Student: The target is an arylsulfatase from Roseobacteraceae, with the sequence: MVKITCLHTAQVHVDRFDGLFAAQGWDGALDHIVRPDLLARAQADGIEAVAEDLHTLLEGAEGVDAVLCTCSTLGPLVDRFDRPTVLRIDRPAMTAAAAYPDVLIAVCLESTRSASLALFEDCAKGTAAQAQVVICPAAWPHFEAGDMNAFYRQIAQSVGQAVIAAPQTACIVLAQASMQGAAMLLSDMGVPVLATPVLAVRQAIRIARQAPA

The starting nanobody is: QVQLVETGGGLVQPGGSLRLSCTASGFSFSGSIMNWVRQAPGKGLEWLSLILSGIGVTSYADSVKGRFTISRDNAKNTLYLQMNSLQPDDTAVYFCARRLSILGYDDFRGYDHWGQGTQVTVSS

A model of the two together, with the target as the first chain:
């Protein structure tokens, strides 16, 4: 049986990704590993503090056909692991965004800003594509409190103001998995709004189905 | 049949206030980005303000920021512009207009529906 493992740093993503994979017609096995401690340590001490533990977790995923790391903060360590069956959640969206000349990247955590911008720049290498980052102020406390409506509204307010101020914007990326629900509040933008989870789920399925038997 | 009808214009003294209304019919008002635009005598169009359809994010031109407030009542299909601290330079015909996208809000070729306008005159 073809198997995908999701590595999360928040419990809320288990049910979310179960739903996302089902919506994409996934008929294989799907497991979840939830390590909120890795995000907490990365935020407090930097991502190098969790590099060995993450490496061990990814090695321990022997026998799965793809691994999807859904935490954008850990993305640089996923890239360093350098295995074709291990995917950072934000790479498919940033690759798609790099086709546009002016991209607005929205984040809710300062710890994600540098990693998200660096990933975009890597995906846009050799192109004229440019990005700017907007931090969605005061949004993250709502997520932590489980008030998802307030979380999404604050994201949409911050992104809407940023697009008004940058009318050349050709594409918007919601760079954290938690932000996906805000996309439905951004229908007025008239440009693509890319969230990371759906594109990453599609890519993880492609990787898993192409893995050697 | 799409219609936008502005009302509430008139003569006001400097420092005064007016509230403009724009009643919409024939399209999904609640799903539309709505704008106020003005044209002073002998001048081109000037974009003033917009309000998004979703959570109602607003934006203003620097010339009116802090003095004008855009709002909408989706139940009444009505757009409003509250204008305070009016000055002679605010004398213009005021239009409400619809745009399908926030992009290029200052390119007036992208506005697909306009009201007839309402005259505002600020004079002693």
């Amino acid at each position: 049986m073809v198997k995908i493992t999701c590595l999360h740093t928040a419990q809320v993503h288990v049910d979310r990704f179960d739903g996302l994979f089902a919506a994409q017609g996934w008929d294989g096995a799907l497991d979840h590993i939830v390590r909120p401690d890795l995000l907490a340590r990365a935020q407090a001490d930097g991502i190098e503090a969790v590099a060995e533990d993450l490496h061990t977790l990814l090695e321990g995923a022997e026998g799965v056909d793809a691994v999807l790391c859904t935490c954008s903060t850990l993305g640089p360590l996923v890239d360093r692991f350098d295995r074709p069956t291990v995917l950072r959640i934000d790479r498919p969206a940033m690759t798609a965004a790099a086709a546009y000349p002016d991209v607005l990247i929205a984040v809710c955590l300062e710890s994600t800003r540098s990693a998200s911008l660096a990933l975009f720049e890597d995906c846009a290498k050799g192109t004229a594509a440019q990005a700017q980052v907007v931090i969605c102020p005061a949004a993250w406390p709502h997520f932590e409190a489980g008030d998802m409506n307030a979380f999404y509204r604050q994201i949409a307010q911050s992104v809407g103001q940023a697009v008004i101020a940058a009318p050349q914007t050709a594409c918007i990326v919601l760079a954290q998995a938690s932000m996906q629900g805000a996309a439905m509040l951004l229908s007025d933008m008239g440009v693509p709004v890319l969230a990371t989870p759906v594109l990453a789920v599609r890519q993880a399925i492609r990787i898993a189905r192409q893995a050697p038997a | 049949q799409v219609q936008l009808v502005e009302t509430g214009g008139g003569l006001v003294q400097p420092g005064g206030s007016l509230r403009l209304s724009c009643t919409a019919s024939g399209f999904s008002f609640s799903g539309s980005i709505m704008n106020w635009v003005r044209q002073a005598p002998g001048k081109g169009l000037e974009w003033l303000s917009l309000i998004l359809s979703g959570i109602g994010v607003t934006s203003y031109a620097d010339s009116v920021k802090g003095r004008f407030t855009i709002s909408r009542d989706n139940a009444k299909n009505t757009l409003y512009l509250q204008m305070n601290s009016l000055q002679p330079d605010d004398t213009a015909v005021y239009f409400c207009a619809r745009r399908l996208s926030i992009l290029g809000y200052d390119d007036f070729r992208g506005y697909d529906h306009w009201g007839q306008g309402t005259q505002v005159t600020v004079s002693s």

Tutor: Every structure and binding outcome here is predicted by a model, and none is measured in an experiment.

Student: Numbering each chain sequentially, what does I102P in the binder's CDR3 do?

Tutor: It is expected to reduce affinity, so the starting design remains the current lead. The model places neither version reliably on the target, so contacts cannot explain the difference.

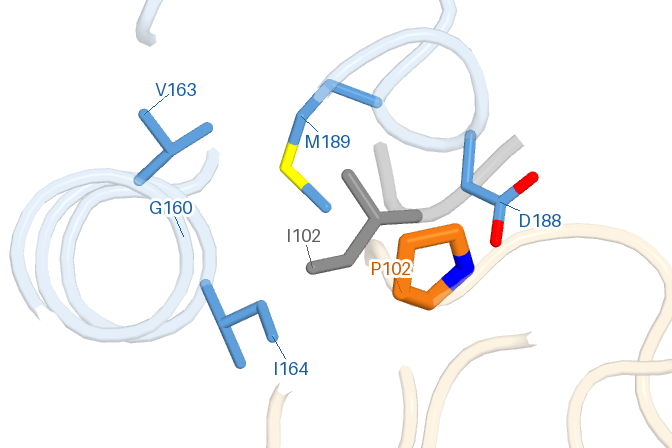
I102P is shown with the old side chain in gray, the new one in orange, and target G160, V163, I164, D188 and M189 in blue. Each close-up shows one of several predicted models, with close polar atoms joined by dashes; the text follows the consensus of the predictions, so the two can differ.

Student: What about Y105M, also in CDR3?

Tutor: This step is computed to be favorable and becomes the current lead. The binder now has a defined placement, with M105 against target I164. A flexible, nonpolar methionine plausibly suits that hydrophobic helix residue.

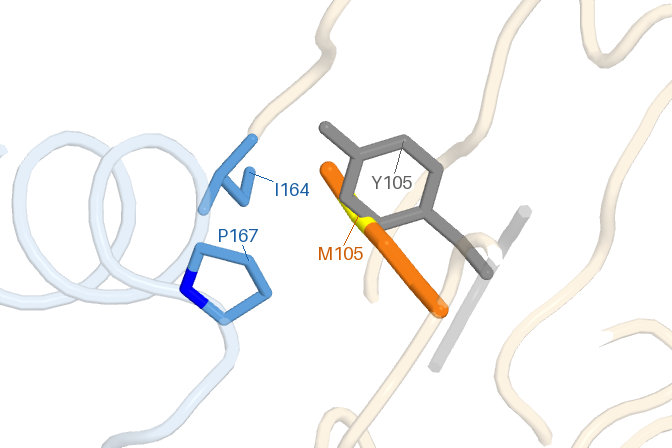
Y105M is shown with target I164 and P167.

Student: And G104N, next door?

Tutor: It underperforms badly in silico and is dropped. Binder G104 makes a main-chain hydrogen bond with the backbone of target P167, whereas the asparagine variant has no reliable placement. In this sequence context, the loop may struggle to accommodate a side chain there.

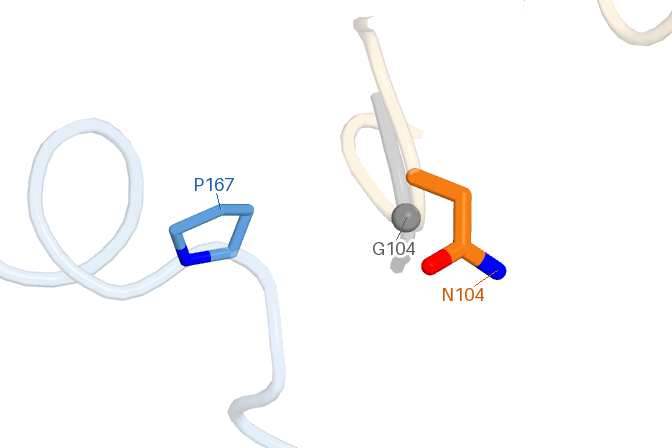
G104N is shown with target P167.

Student: How does G104F fare?

Tutor: It is far less likely to bind, by the model, so glycine stays. The placement that includes the bond to target P167 again becomes uncertain. A polar and an aromatic side chain both fail in this background, perhaps because it relies on glycine's small size or flexibility.

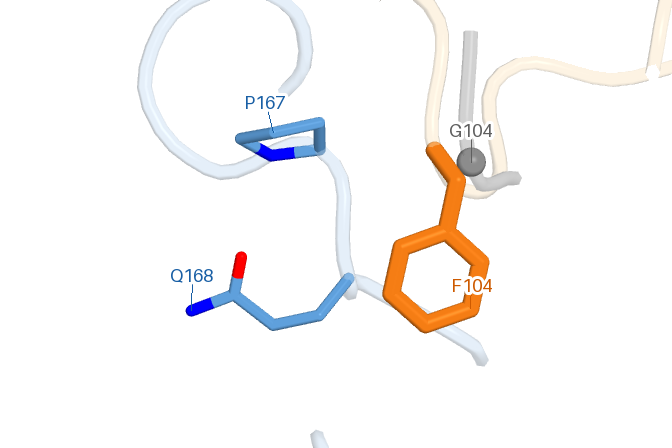
G104F is shown with target P167 and Q168.

Student: What happens with G54R in CDR2 together with M105Y?

Tutor: The pair is expected to enhance affinity, and both are carried forward. Binder G54 only grazes target L185 and D188, while R54 lies against L185, hydrogen-bonds to S187 and has a backbone hydrogen bond with D188. Binder Y105 trades methionine's packing on target I164 for a hydrogen bond to that residue's backbone and contact with P167. Elsewhere, binder V57 gains contact with target I164, while binder S53 and I55 lose their links to target D188 and R153, respectively. Since Y105 is the starting residue, G54R alone accounts for the advantage over the start.

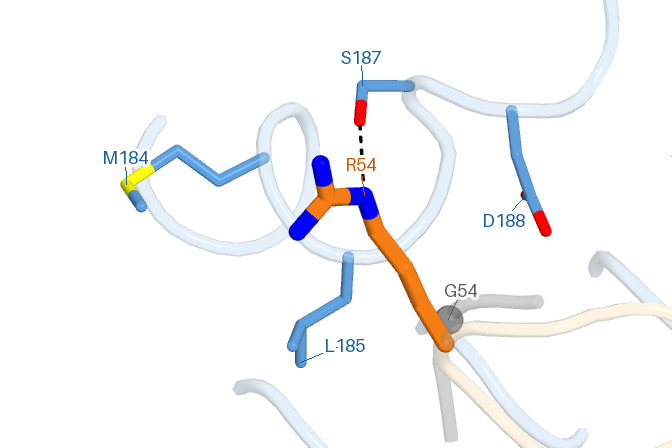
G54R is shown with target M184, L185, S187 and D188.

Student: Suppose G31R in CDR1 is combined with S59L in CDR2?

Tutor: That is computed to be strongly unfavorable, and neither is kept. In the current lead, G31 brushes target D188 and S59 rests on target I164, but the variant cannot be placed with confidence. Either larger side chain might crowd the interface, and this step cannot separate them.

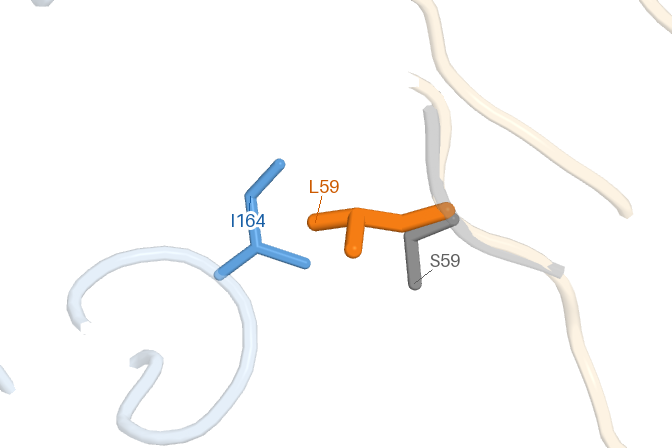
S59L is shown with target I164, with the variant laid onto the earlier design's pose.

Student: Does Y111F in CDR3 matter?

Tutor: Predicted affinity is essentially unchanged, and Y111 stays. Neither ring keeps a consistent contact with the target, which may be why the hydroxyl is dispensable.

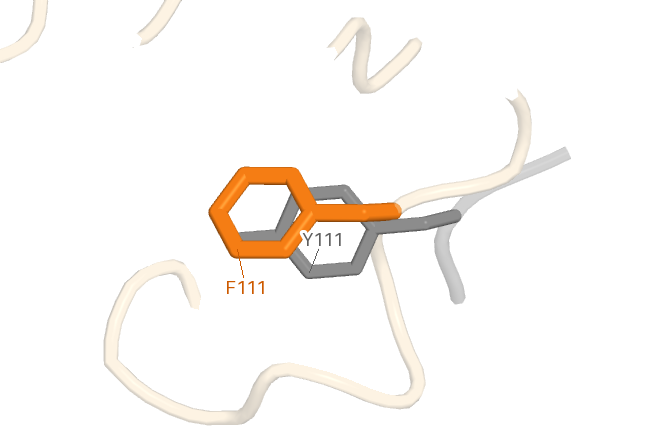
Y111F is shown, with no target residue near enough to draw.

Student: What of V57H in CDR2?

Tutor: It is expected to reduce affinity sharply, so valine is retained. Binder V57 nestles against Q157, Q161 and I164 on a target helix, and with histidine the model finds no dependable arrangement. The larger, more polar ring probably fits that surface poorly.

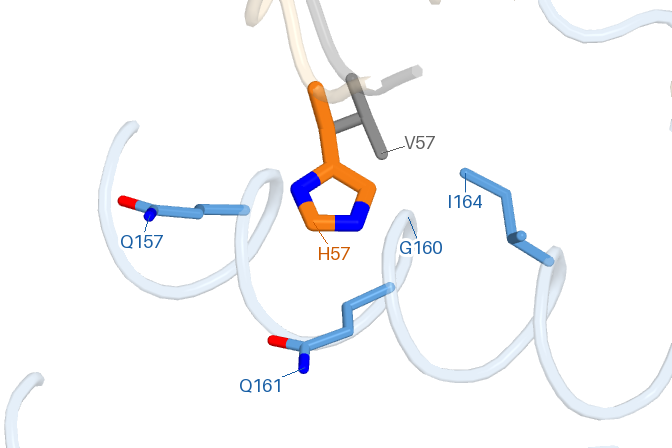
V57H is shown with target Q157, G160, Q161 and I164.

Student: And L103I in CDR3?

Tutor: It underperforms by a wide margin in silico, and leucine stays. Binder L103 lies against target Q168 and A170, whereas isoleucine meets V191. Binder S101 shifts its hydrogen bond from the backbone of target G190 to that of M189, and binder S53 gains one to target D188. Binder I33 and V57 lose contact with target M189 and I164, respectively. Moving the branch nearer the backbone seems to change how the whole loop sits.

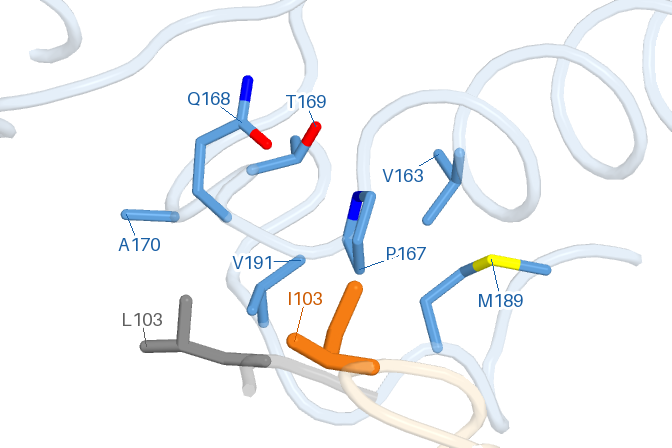
L103I is shown with target residues including Q168, A170, M189 and V191.

Student: What does G104N do on the current lead, with R54 and Y105?

Tutor: Here it is computed to be favorable and is adopted. Both glycine and asparagine make the backbone bond to target P167, so the contacts do not explain the gain. The same substitution fares very poorly alongside binder G54 and M105, which suggests that its effect depends on how the rest of the interface is held.

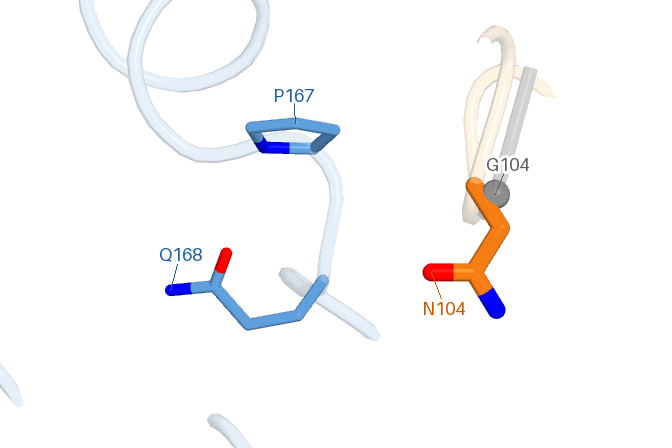
G104N is shown with target P167 and Q168.

Student: How about G31T in CDR1 with D106L in CDR3?

Tutor: This variant is more likely to bind, by the model, and becomes the current lead. Before and after, binder position 31 only skims target D188, and position 106 only skims target P167. The contacts offer no clear reason, and neither substitution can take the credit alone.

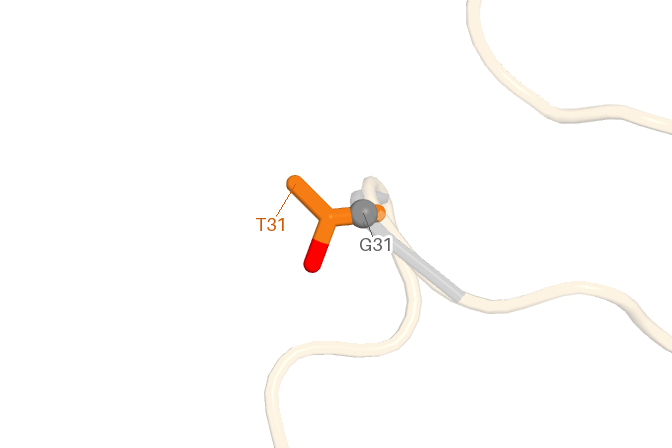
G31T is shown, with no target residue near enough to draw.

Student: What comes of I55Y in CDR2 plus L106W?

Tutor: Together they are expected to reduce affinity greatly, and both are discarded. Binder Y55 keeps isoleucine's contacts with target A156 and L185 and adds Q157, while W106 presses more fully on target P167. Binder S53 gains a hydrogen bond to target D188, but binder R54 loses its bond to target S187. The added bulk may displace neighbors, though either ring could be responsible.

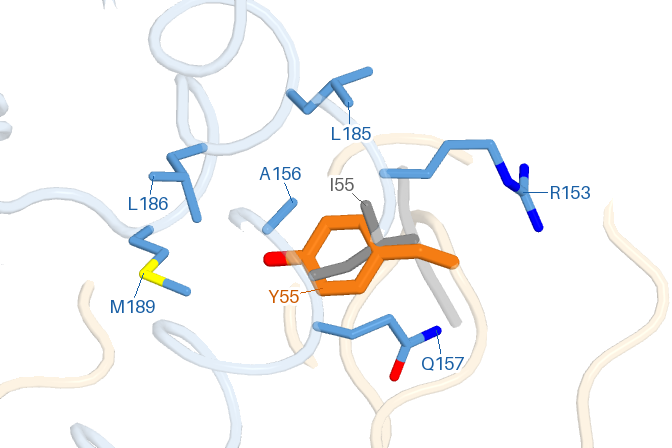
I55Y is shown with target residues including A156, Q157 and L185.

Student: And S101H in CDR3?

Tutor: It is computed to be highly unfavorable, so serine remains. Histidine still touches target G190 but loses serine's hydrogen bond to its backbone. Binder I33, L52 and S53 gain contacts with target D188, while I33 leaves target M189 and R54 leaves target L185 and S187. A small hydroxyl appears to fit this loop where a ring forces rearrangement.

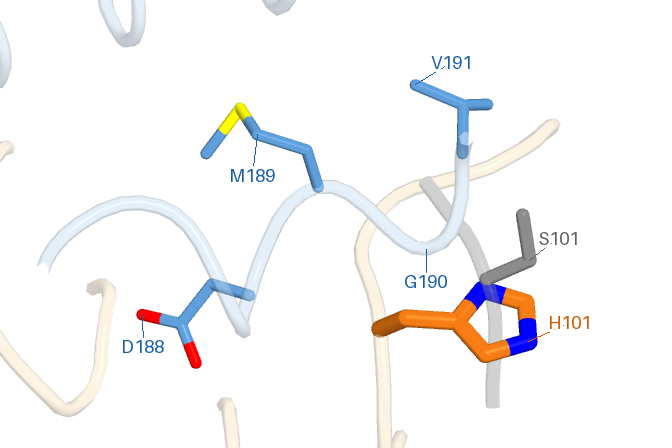
S101H is shown with target D188, M189, G190 and V191.

Student: What does F29I in CDR1 do?

Tutor: It outperforms the current lead in silico and is carried forward. Neither residue touches the target consistently. Binder L52 gains contact with target G160, and R54 loses its hydrogen bond to target S187, so that bond seems dispensable. The benefit may be indirect, through the shape of CDR1.

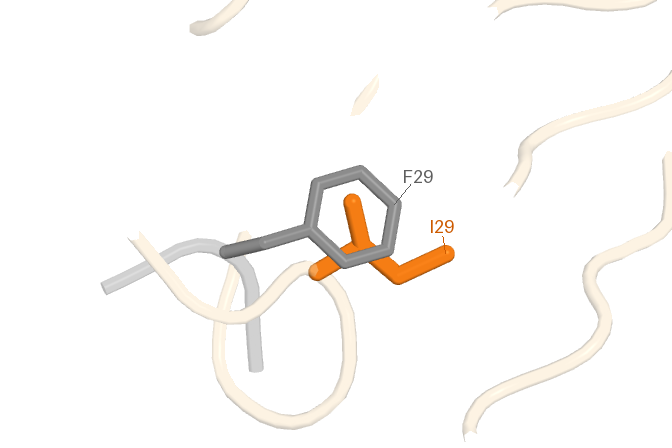
F29I is shown, with no target residue near enough to draw.

Student: What about L50E in CDR2?

Tutor: The model makes it much less likely to bind, and leucine is kept. Binder L50 rests on target I164, while the glutamate variant has no trustworthy placement. Burying a charge against that nonpolar side chain would probably be costly.

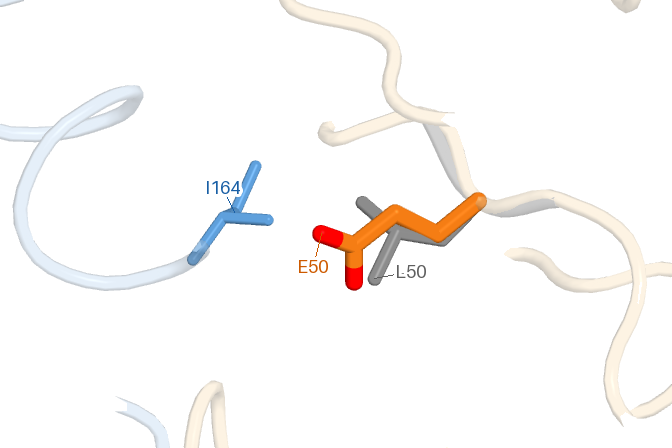
L50E is shown with target I164, with the variant laid onto the earlier design's pose.

Student: How do T31S and Y105F fare together?

Tutor: They perform about the same as the current lead in silico, so it stands. Binder T31 by now sits against target D188, which serine hardly reaches. Binder F105 loses the hydrogen bond to the backbone of target I164 but still packs against I164 and P167. The ring seems to matter more than its hydroxyl, although the two substitutions could offset each other.

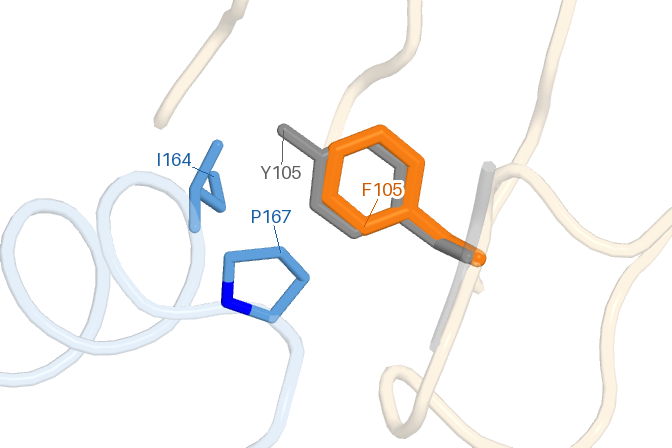
Y105F is shown with target I164 and P167.

Student: And L52I in CDR2?

Tutor: It is computed to be roughly neutral, and L52 stays. Isoleucine gives up contact with target G160 but preserves those with I164 and M189, which are probably the more important hydrophobic partners.

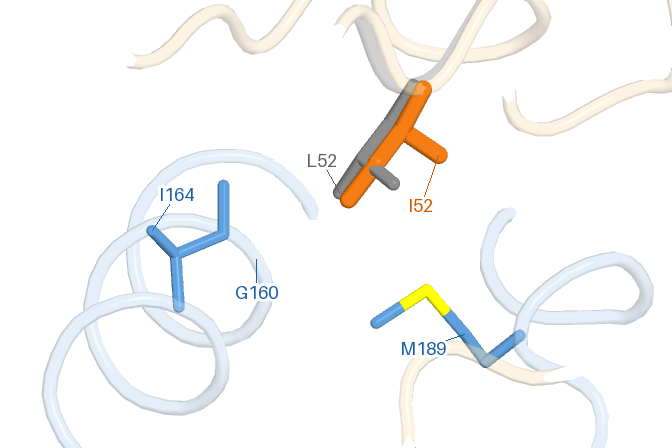
L52I is shown with target G160, I164 and M189.

Student: What does I55W do?

Tutor: It is expected to reduce affinity and is not kept. Binder I55 touches target A156 and L185 and has a backbone hydrogen bond with Q157. Of these, tryptophan retains only L185, and it reaches R153. Binder V57 gains contact with target G160, and T58 gains a backbone hydrogen bond with target Q161. However, binder L52 loses target G160, and R54 stops packing against target L185 and D188, suggesting that the large ring shifts CDR2.

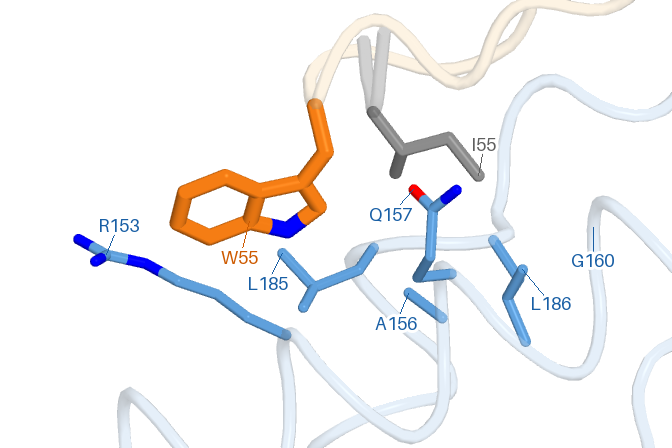
I55W is shown with target residues including R153, A156, Q157 and L185.

Student: Which design ranks highest overall?

Tutor: The one carrying F29I, G31T, G54R, G104N and D106L. It far outperforms the start in silico and has a confidently predicted interface. Its sequence is: QVQLVETGGGLVQPGGSLRLSCTASGFSISTSIMNWVRQAPGKGLEWLSLILSRIGVTSYADSVKGRFTISRDNAKNTLYLQMNSLQPDDTAVYFCARRLSILNYLDFRGYDHWGQGTQVTVSS

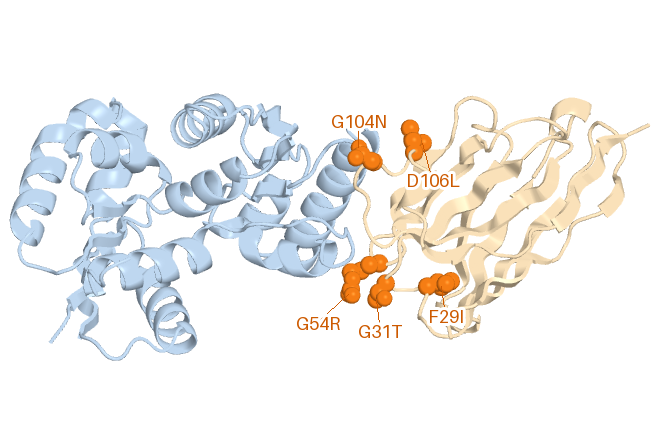
The final complex is shown with the target in pale blue, the binder in pale orange, and side chains that differ from the start as orange spheres.

Student: So what does this target want from a binder?

Tutor: The predictions favor nonpolar cover over target I164 and M189, supplied by binder I33, L50, L52 and I102 and an aromatic ring at 105. In CDR2, they favor arginine at 54, which lies against target L185 and forms a salt bridge with D188, and compact aliphatic residues at 55 and 57.

In CDR3, they favor hydrogen bonds to the target's loop backbone: binder S101 to G190, I102 to M189, and N104 to P167. Leucine is preferred at binder 103, against target Q168 and A170, while the preference for asparagine at 104 depends on the surrounding sequence.

They argue against a negative charge at binder 50, rings at 55, 57 or 101, proline at 102 and isoleucine at 103. Added contacts from a bigger side chain are no guarantee of better predicted binding, especially when its neighbors lose theirs.